Substitutions in a minibinder against translation elongation factor-like protein

The target is translation elongation factor-like protein.

Target sequence: MIVSIRNMGAFTMGEKKQIGVITRYFHKIGVAAIMLDDTLSVGNKISIEGATTSFEMTVRSMQMDMKVIESGTKGQEIAIKVPDRVREKDIVYLIE

Starting binder sequence: PPLTEDELYRRLYDAMIAIGQEIFARLYEAAGGDEAQIAVIEELRREAHRAMMQFMASPDDQPAQ

A model of the two together, with the target as the first chain:
Amino acid sequence: MIVSIRNMGAFTMGEKKQIGVITRYFHKIGVAAIMLDDTLSVGNKISIEGATTSFEMTVRSMQMDMKVIESGTKGQEIAIKVPDRVREKDIVYLIE
Amino acid sequence: PPLTEDELYRRLYDAMIAIGQEIFARLYEAAGGDEAQIAVIEELRREAHRAMMQFMASPDDQPAQ
Repeated sequence: MIVSIRNMGAFTMGEKKQIGVITRYFHKIGVAAIMLDDTLSVGNKISIEGATTSFEMTVRSMQMDMKVIESGTKGQEIAIKVPDRVREKDIVYLIE
Repeated sequence: PPLTEDELYRRLYDAMIAIGQEIFARLYEAAGGDEAQIAVIEELRREAHRAMMQFMASPDDQPAQ
């Protein structure tokens, strides 16, 4: 029996780290809700990727539970303003 | 010129967050460190945020897929 392991396409550039998932999009105000799997802070660069979504942005502000916050951590659901439509289950990656 | 409806909603969102943060800061101050009251305030803050977002939602806002 031969186990064929094909190269998954090595990427020599910086790798993306999944830090959350989109849970909802509010199109009138351009806001996306994200359930975090890891830390996200204002100033971080992220990409949002899904079947119909692929773009990068810098987080300029973040809100949670009726206040402006500077960072969120795993298990928190936070809100950010996004420049384009996103969809539920799109993946949020931190770009380092 | 008059604000568009979308611009008004965006401004309302920012204003409600700022005002809400101020209101809850005053509620925490009034609680004076009482753990039971703080827990109630935390739940109220989460519920207020949820209600605000529901008010901001369009009927067409829906989960992807």

All structures and binding effects described here are computed predictions rather than measurements.

Trial 1. Problem: What does Ile17Val/His49Arg/Met56Trp/Ala64His do to the starting binder? Solution: Predicted binding is essentially unchanged, so the starting design remains the current lead. In helix 1, the smaller Val17 keeps target Gln63 and Met66 but loses Lys67. In helix 2, Arg49 trades histidine's contacts with target Met66 for salt bridges to Asp65 and Glu77, while Trp56 reaches target Phe26 and Lys28 as well as Ile29. Gains and losses may cancel.

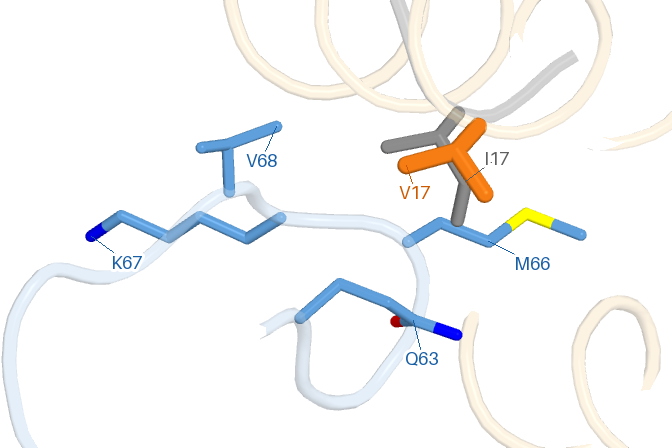
Ile17Val near target Gln63, Met66, Lys67 and Val68, with the old side chain gray, the new one orange and target residues blue. Throughout, dashed lines are the polar contacts of just the one model drawn; only those that persist from model to model count as bonds in the text.

Trial 2. Problem: How does Asp14Glu/Gly20Asp/Arg46Tyr/Asp61Leu fare? Solution: It scores far below the current lead, with no reliable binding arrangement. Originally, binder Asp14 forms a salt bridge with target Lys81, Arg46 rests against target Asp65, and Asp61 hydrogen-bonds to target His27. Leucine's side chain cannot hydrogen-bond, a possible cost, but no single substitution can be blamed.

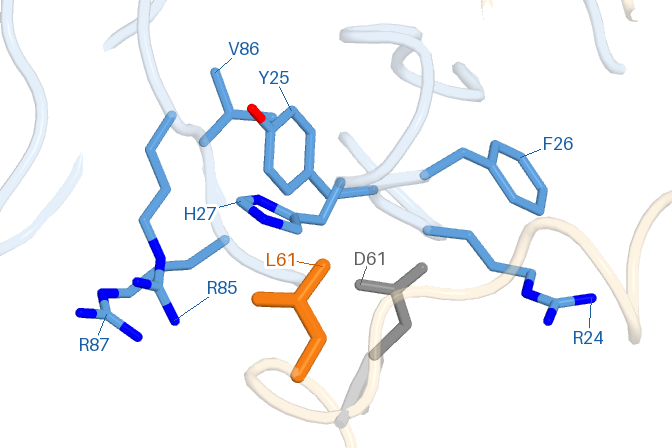
Asp61Leu near target Tyr25, Phe26 and His27.

Trial 3. Problem: What follows from Ala48Arg/Pro63Lys in helix 2? Solution: Predicted binding is reduced. Arg48, like alanine, only grazes target Met66, and Lys63 loses proline's marginal contact with target Glu88. Helix 1 also loses some packing against target Gln63 and Lys67, suggesting an indirect effect.

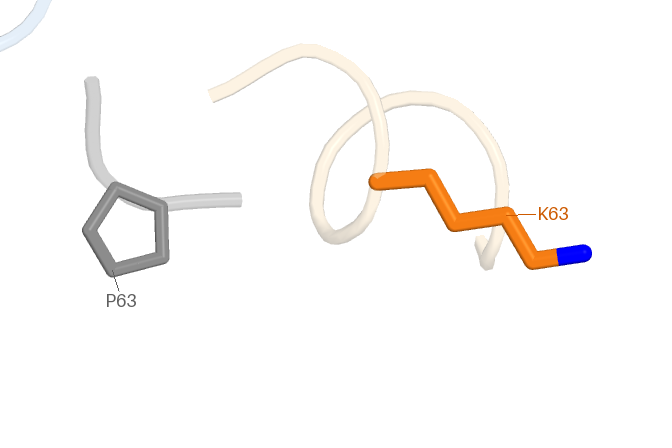
Pro63Lys, with the old binder overlaid on the new pose.

Trial 4. Problem: What is the effect of Arg45Tyr/His49Glu? Solution: The pair is predicted to be severely damaging, and the binder cannot be placed with confidence. In the current lead, both helix 2 residues lie against target Asp65 and Met66 and hydrogen-bond to that loop's backbone. Removing a positive charge and adding a negative one beside Asp65 may create repulsion.

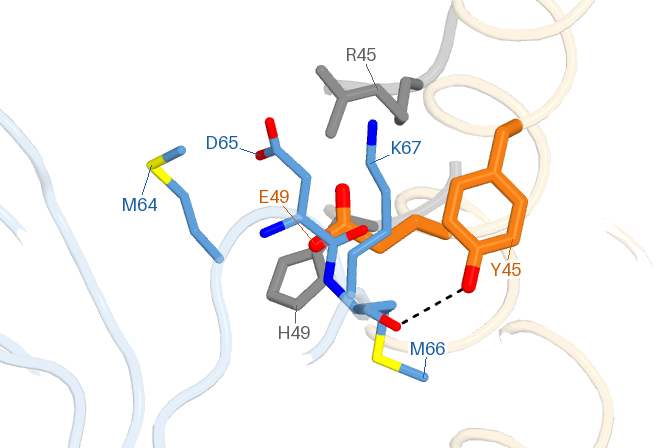
Arg45Tyr/His49Glu beside target Met64, Asp65, Met66 and Lys67.

Trial 5. Problem: How does the binder respond to Arg10Glu/Gln21Arg/Phe24Leu/Pro63Leu? Solution: The modelled interface deteriorates sharply, leaving no dependable picture of the new contacts. Beforehand, binder Arg10 touches target Ile29, Phe24 touches target Met66, and Gln21 hydrogen-bonds to the target backbone at Met66 and Val68. Disturbing that hold on the loop is one possible cause.

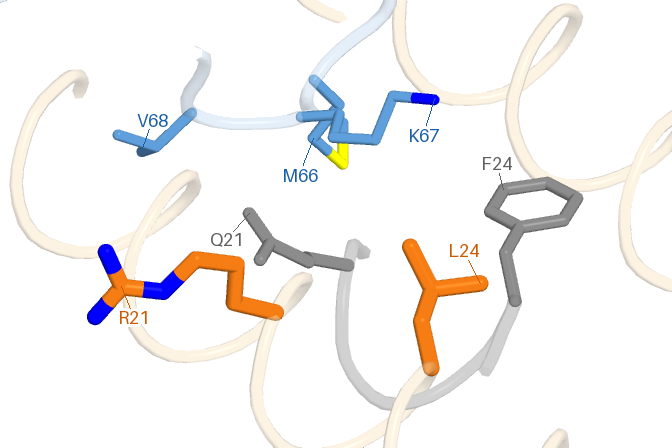
Gln21Arg/Phe24Leu beside target Met66, Lys67 and Val68.

Trial 6. Problem: What happens with His49Ser/Met56Phe in helix 2? Solution: The modelled interface improves, and this becomes the current lead. Ser49 stays against target Asp65 and Met66, without histidine's hydrogen bond to the backbone. Phe56 takes over methionine's contact with target Ile29, and a rigid hydrophobic ring may suit that aliphatic partner. Some helix 1 packing is lost, however, so the contacts do not clearly explain the gain.

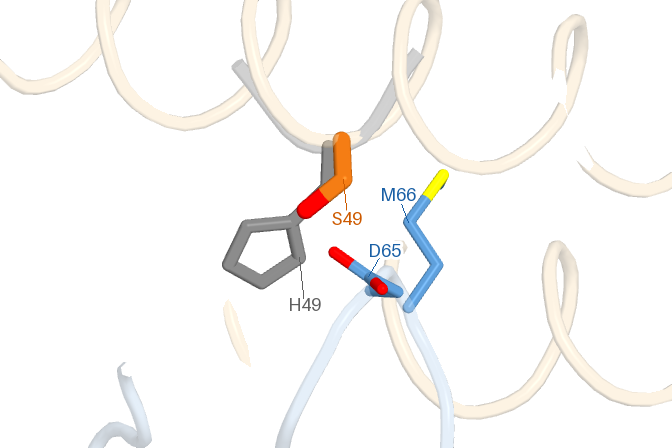
His49Ser next to target Asp65 and Met66.

Trial 7. Problem: What does Pro59Val do, late in helix 2? Solution: It is predicted to be advantageous and is carried forward. Proline has no lasting target contact, whereas valine sits against target Lys28. Binder Asp60 gains contacts with target Phe26 and the His27 backbone, and binder Asp6 pairs with Lys28, although binder Asp61 loses some contacts. Removing proline's backbone constraint may let this segment settle more closely.

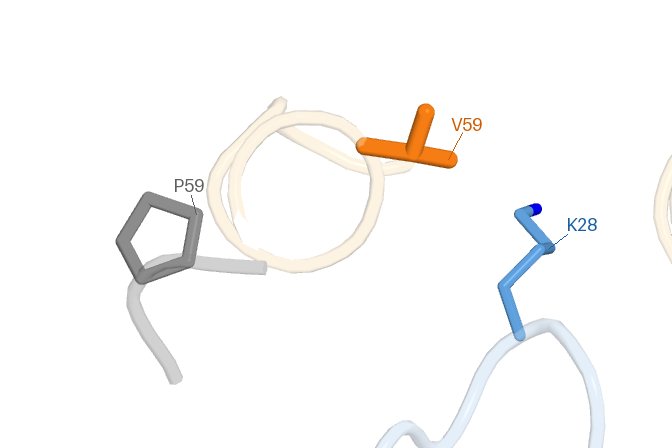
Pro59Val near target Lys28, with the old binder overlaid on the new pose.

Trial 8. Problem: How does Gln21Phe/Phe24Met/Arg45Thr/Ser49Val compare with the current lead? Solution: The predicted effect is strongly negative, and no trustworthy complex emerges. All four positions face the target loop around Met66, where binder Gln21 and Arg45 hydrogen-bond to the backbone of target Val68 and Asp65, respectively. A more hydrophobic set of side chains may leave these polar groups without partners.

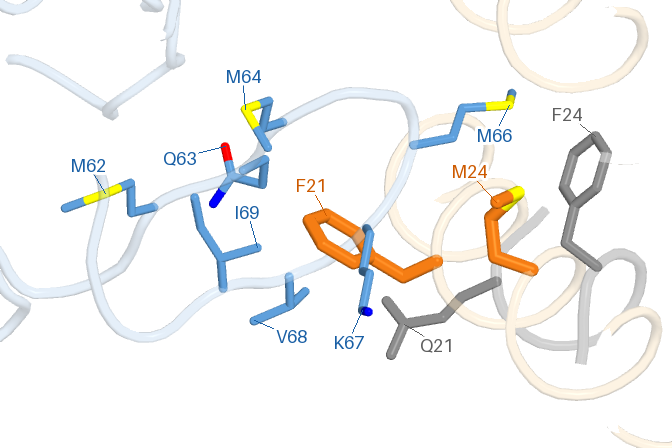
Gln21Phe/Phe24Met near target Met66, Lys67 and Val68, with the variant overlaid on the earlier pose.

Trial 9. Problem: What comes of Arg10Gln in helix 1? Solution: It is predicted to be tolerated, but brings no gain and is not kept. Glutamine leans on target Ile29 as arginine does, suggesting that this contact needs no positive charge.

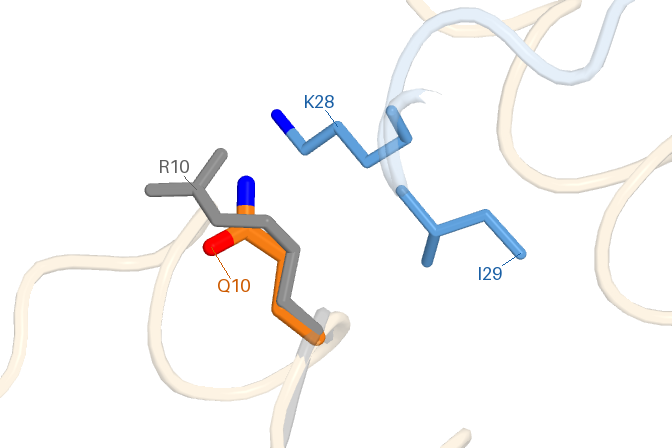
Arg10Gln beside target Lys28 and Ile29.

Trial 10. Problem: How does Asp6Asn, early in helix 1, fare? Solution: Predicted binding is about the same, and Asp6 stays. The neutral amide gives up the salt bridge with target Lys28 but still touches it, so this particular charge pair appears dispensable.

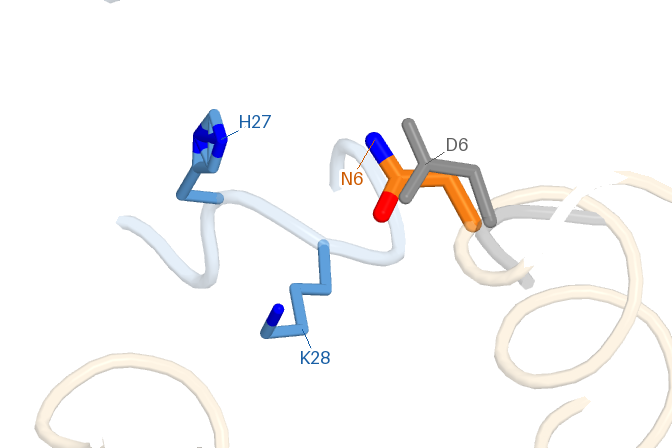
Asp6Asn near target His27 and Lys28.

Trial 11. Problem: What results from Arg10Tyr/Ala57Glu, one in each helix? Solution: The variant scores roughly level with the current lead and is set aside. Tyr10 extends from target Ile29 to Val31 and Lys81, while Glu57 keeps target Phe26 and adds a salt bridge to target Arg24. Binder Tyr13 and Asp14 lose their contacts with Lys81, perhaps offsetting these additions.

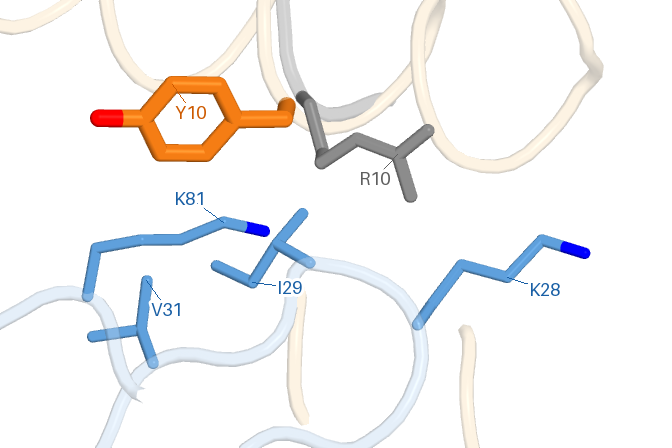
Arg10Tyr among target Lys28, Ile29, Val31 and Lys81.

Trial 12. Problem: What is the effect of Gln37Met in helix 2? Solution: The predicted effect is neutral, and the current lead stands. Neither side chain consistently reaches the target, which probably explains the result.

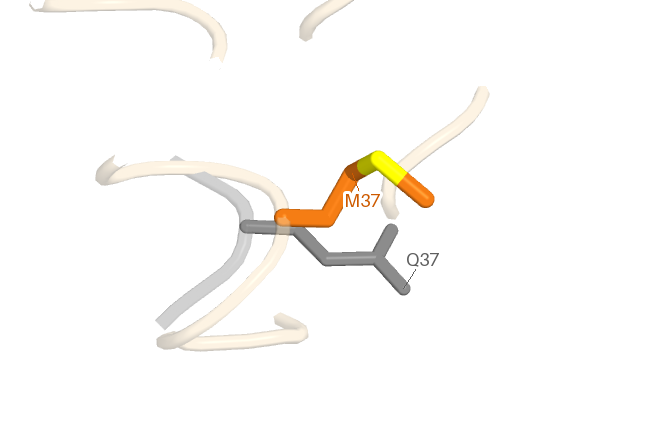
Gln37Met, with no target residue close enough to draw.

Trial 13. Problem: What happens with Arg10Lys? Solution: Predicted binding holds steady, and arginine is retained. Lysine preserves both the charge and the contact with target Ile29, plausibly through its similar aliphatic stem.

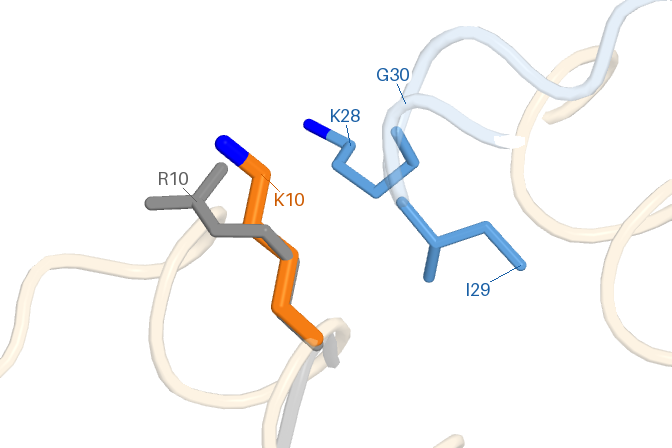
Arg10Lys beside target Lys28, Ile29 and Gly30.

Trial 14. Problem: What does Arg10Glu do alone? Solution: The charge reversal is predicted to be tolerated, without displacing the current lead. Glutamate also rests on target Ile29. This suggests that the other substitutions drive the large loss in trial 5, although that trial starts from a different design.

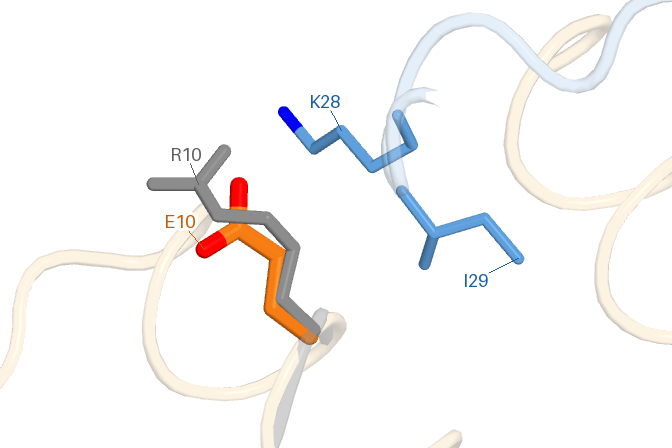
Arg10Glu next to target Lys28 and Ile29.

Trial 15. Problem: How does the binder respond to Arg45His? Solution: The variant scores below the current lead. Histidine keeps the hydrogen bond to the backbone of target Asp65, but its packing shifts from Asp65 to target Lys67. The long, positive arginine may complement the acidic residue better than a short, mostly neutral ring.

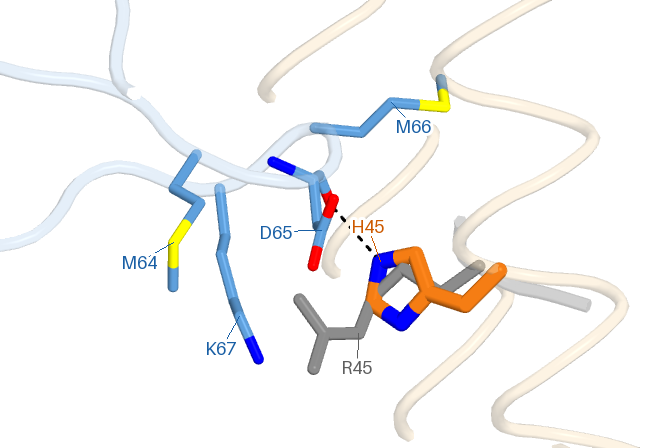
Arg45His near target Met64, Asp65, Met66 and Lys67.

Trial 16. Problem: What follows from Leu8Ile/Tyr28Arg/Met53Phe/Pro63Asp? Solution: Predicted binding is improved, and all four substitutions enter the current lead. Binder positions 8 and 28 have no persistent target contact before or after. Phe53 replaces methionine against target Phe26, and Asp63 forms a salt bridge with target Lys28 where proline has no stable partner. Binder Gln21 and Ala48 gain contacts with target Met66, while binder Arg45 loses its hydrogen bond. Aromatic packing and charge pairing are plausible contributors, but neither is tested alone.

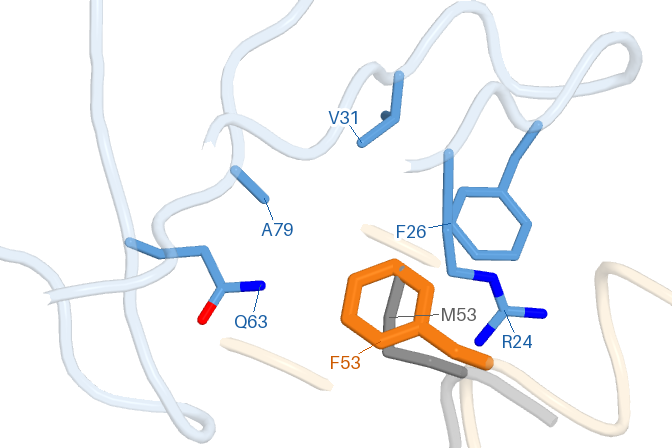
Met53Phe near target Arg24, Phe26 and Val31.

Trial 17. Problem: How does Arg10Gln fare in this background? Solution: Predicted binding is again unchanged, and Arg10 stays. Either residue contacts target Ile29, supporting the view that this position is permissive.

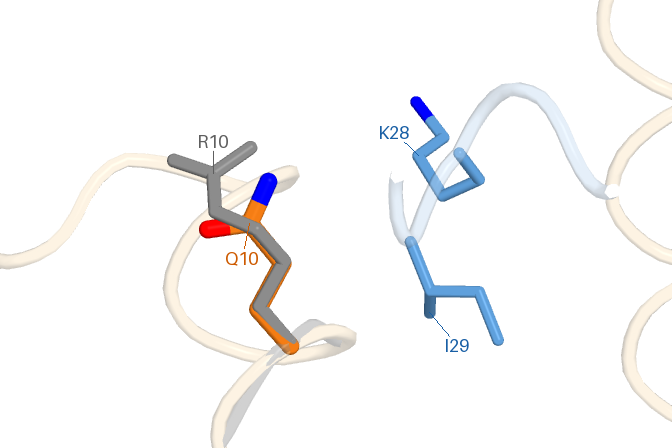
Arg10Gln alongside target Lys28 and Ile29.

Trial 18. Problem: What comes of Tyr9Trp/Asp60Leu? Solution: The modelled interface deteriorates, and the pair is dropped. Trp9 keeps tyrosine's contact with target Lys28, but binder Glu5 and Asp6 lose their packing there. Leu60 still touches target Phe26 and His27, yet lacks aspartate's hydrogen bonds to the backbone of His27 and Lys28. Either the missing bonds or the bulkier ring could be responsible.

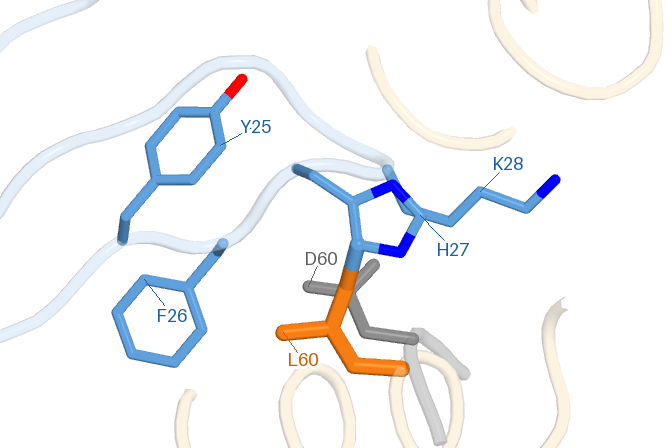
Asp60Leu beside target Tyr25, Phe26, His27 and Lys28.

The best design overall comes from trial 16 and carries Leu8Ile/Tyr28Arg/His49Ser/Met53Phe/Met56Phe/Pro59Val/Pro63Asp. It scores far above the starting binder, with a confidently predicted interface.

Final sequence: PPLTEDEIYRRLYDAMIAIGQEIFARLREAAGGDEAQIAVIEELRREASRAMFQFFASVDDQDAQ

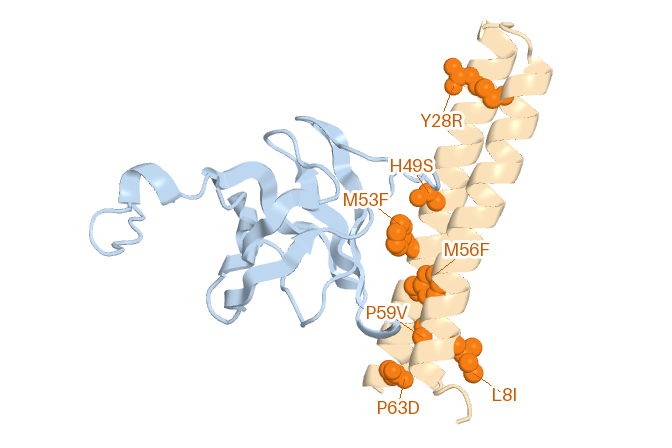
The final complex, with the target pale blue, the binder pale orange and side chains that differ from the start as orange spheres.

The predictions favor a binder that covers target Phe26, Ile29 and Val31 with aromatic side chains, here Tyr13, Phe53 and Phe56. Around target Lys28, they favor packing from binder Tyr9 and Val59, the only substitution to show a gain alone, with acidic partners at positions 5, 6 and 63, though position 6 also accepts asparagine. Binder Asp60 supplies hydrogen bonds to the neighboring target backbone, and Asp14 pairs with target Lys81.

At the target loop around Met66, the favored arrangement combines hydrophobic binder Ile17, Ala48 and Met52 with polar Gln21, small Ser49 and Arg45 beside target Asp65. Binder position 10 accepts varied chemistry. The predictions argue against histidine at 45 and, less certainly because the evidence comes from combined substitutions, against replacing Gln21, putting leucine at 60 or 61, or placing an acid at 49.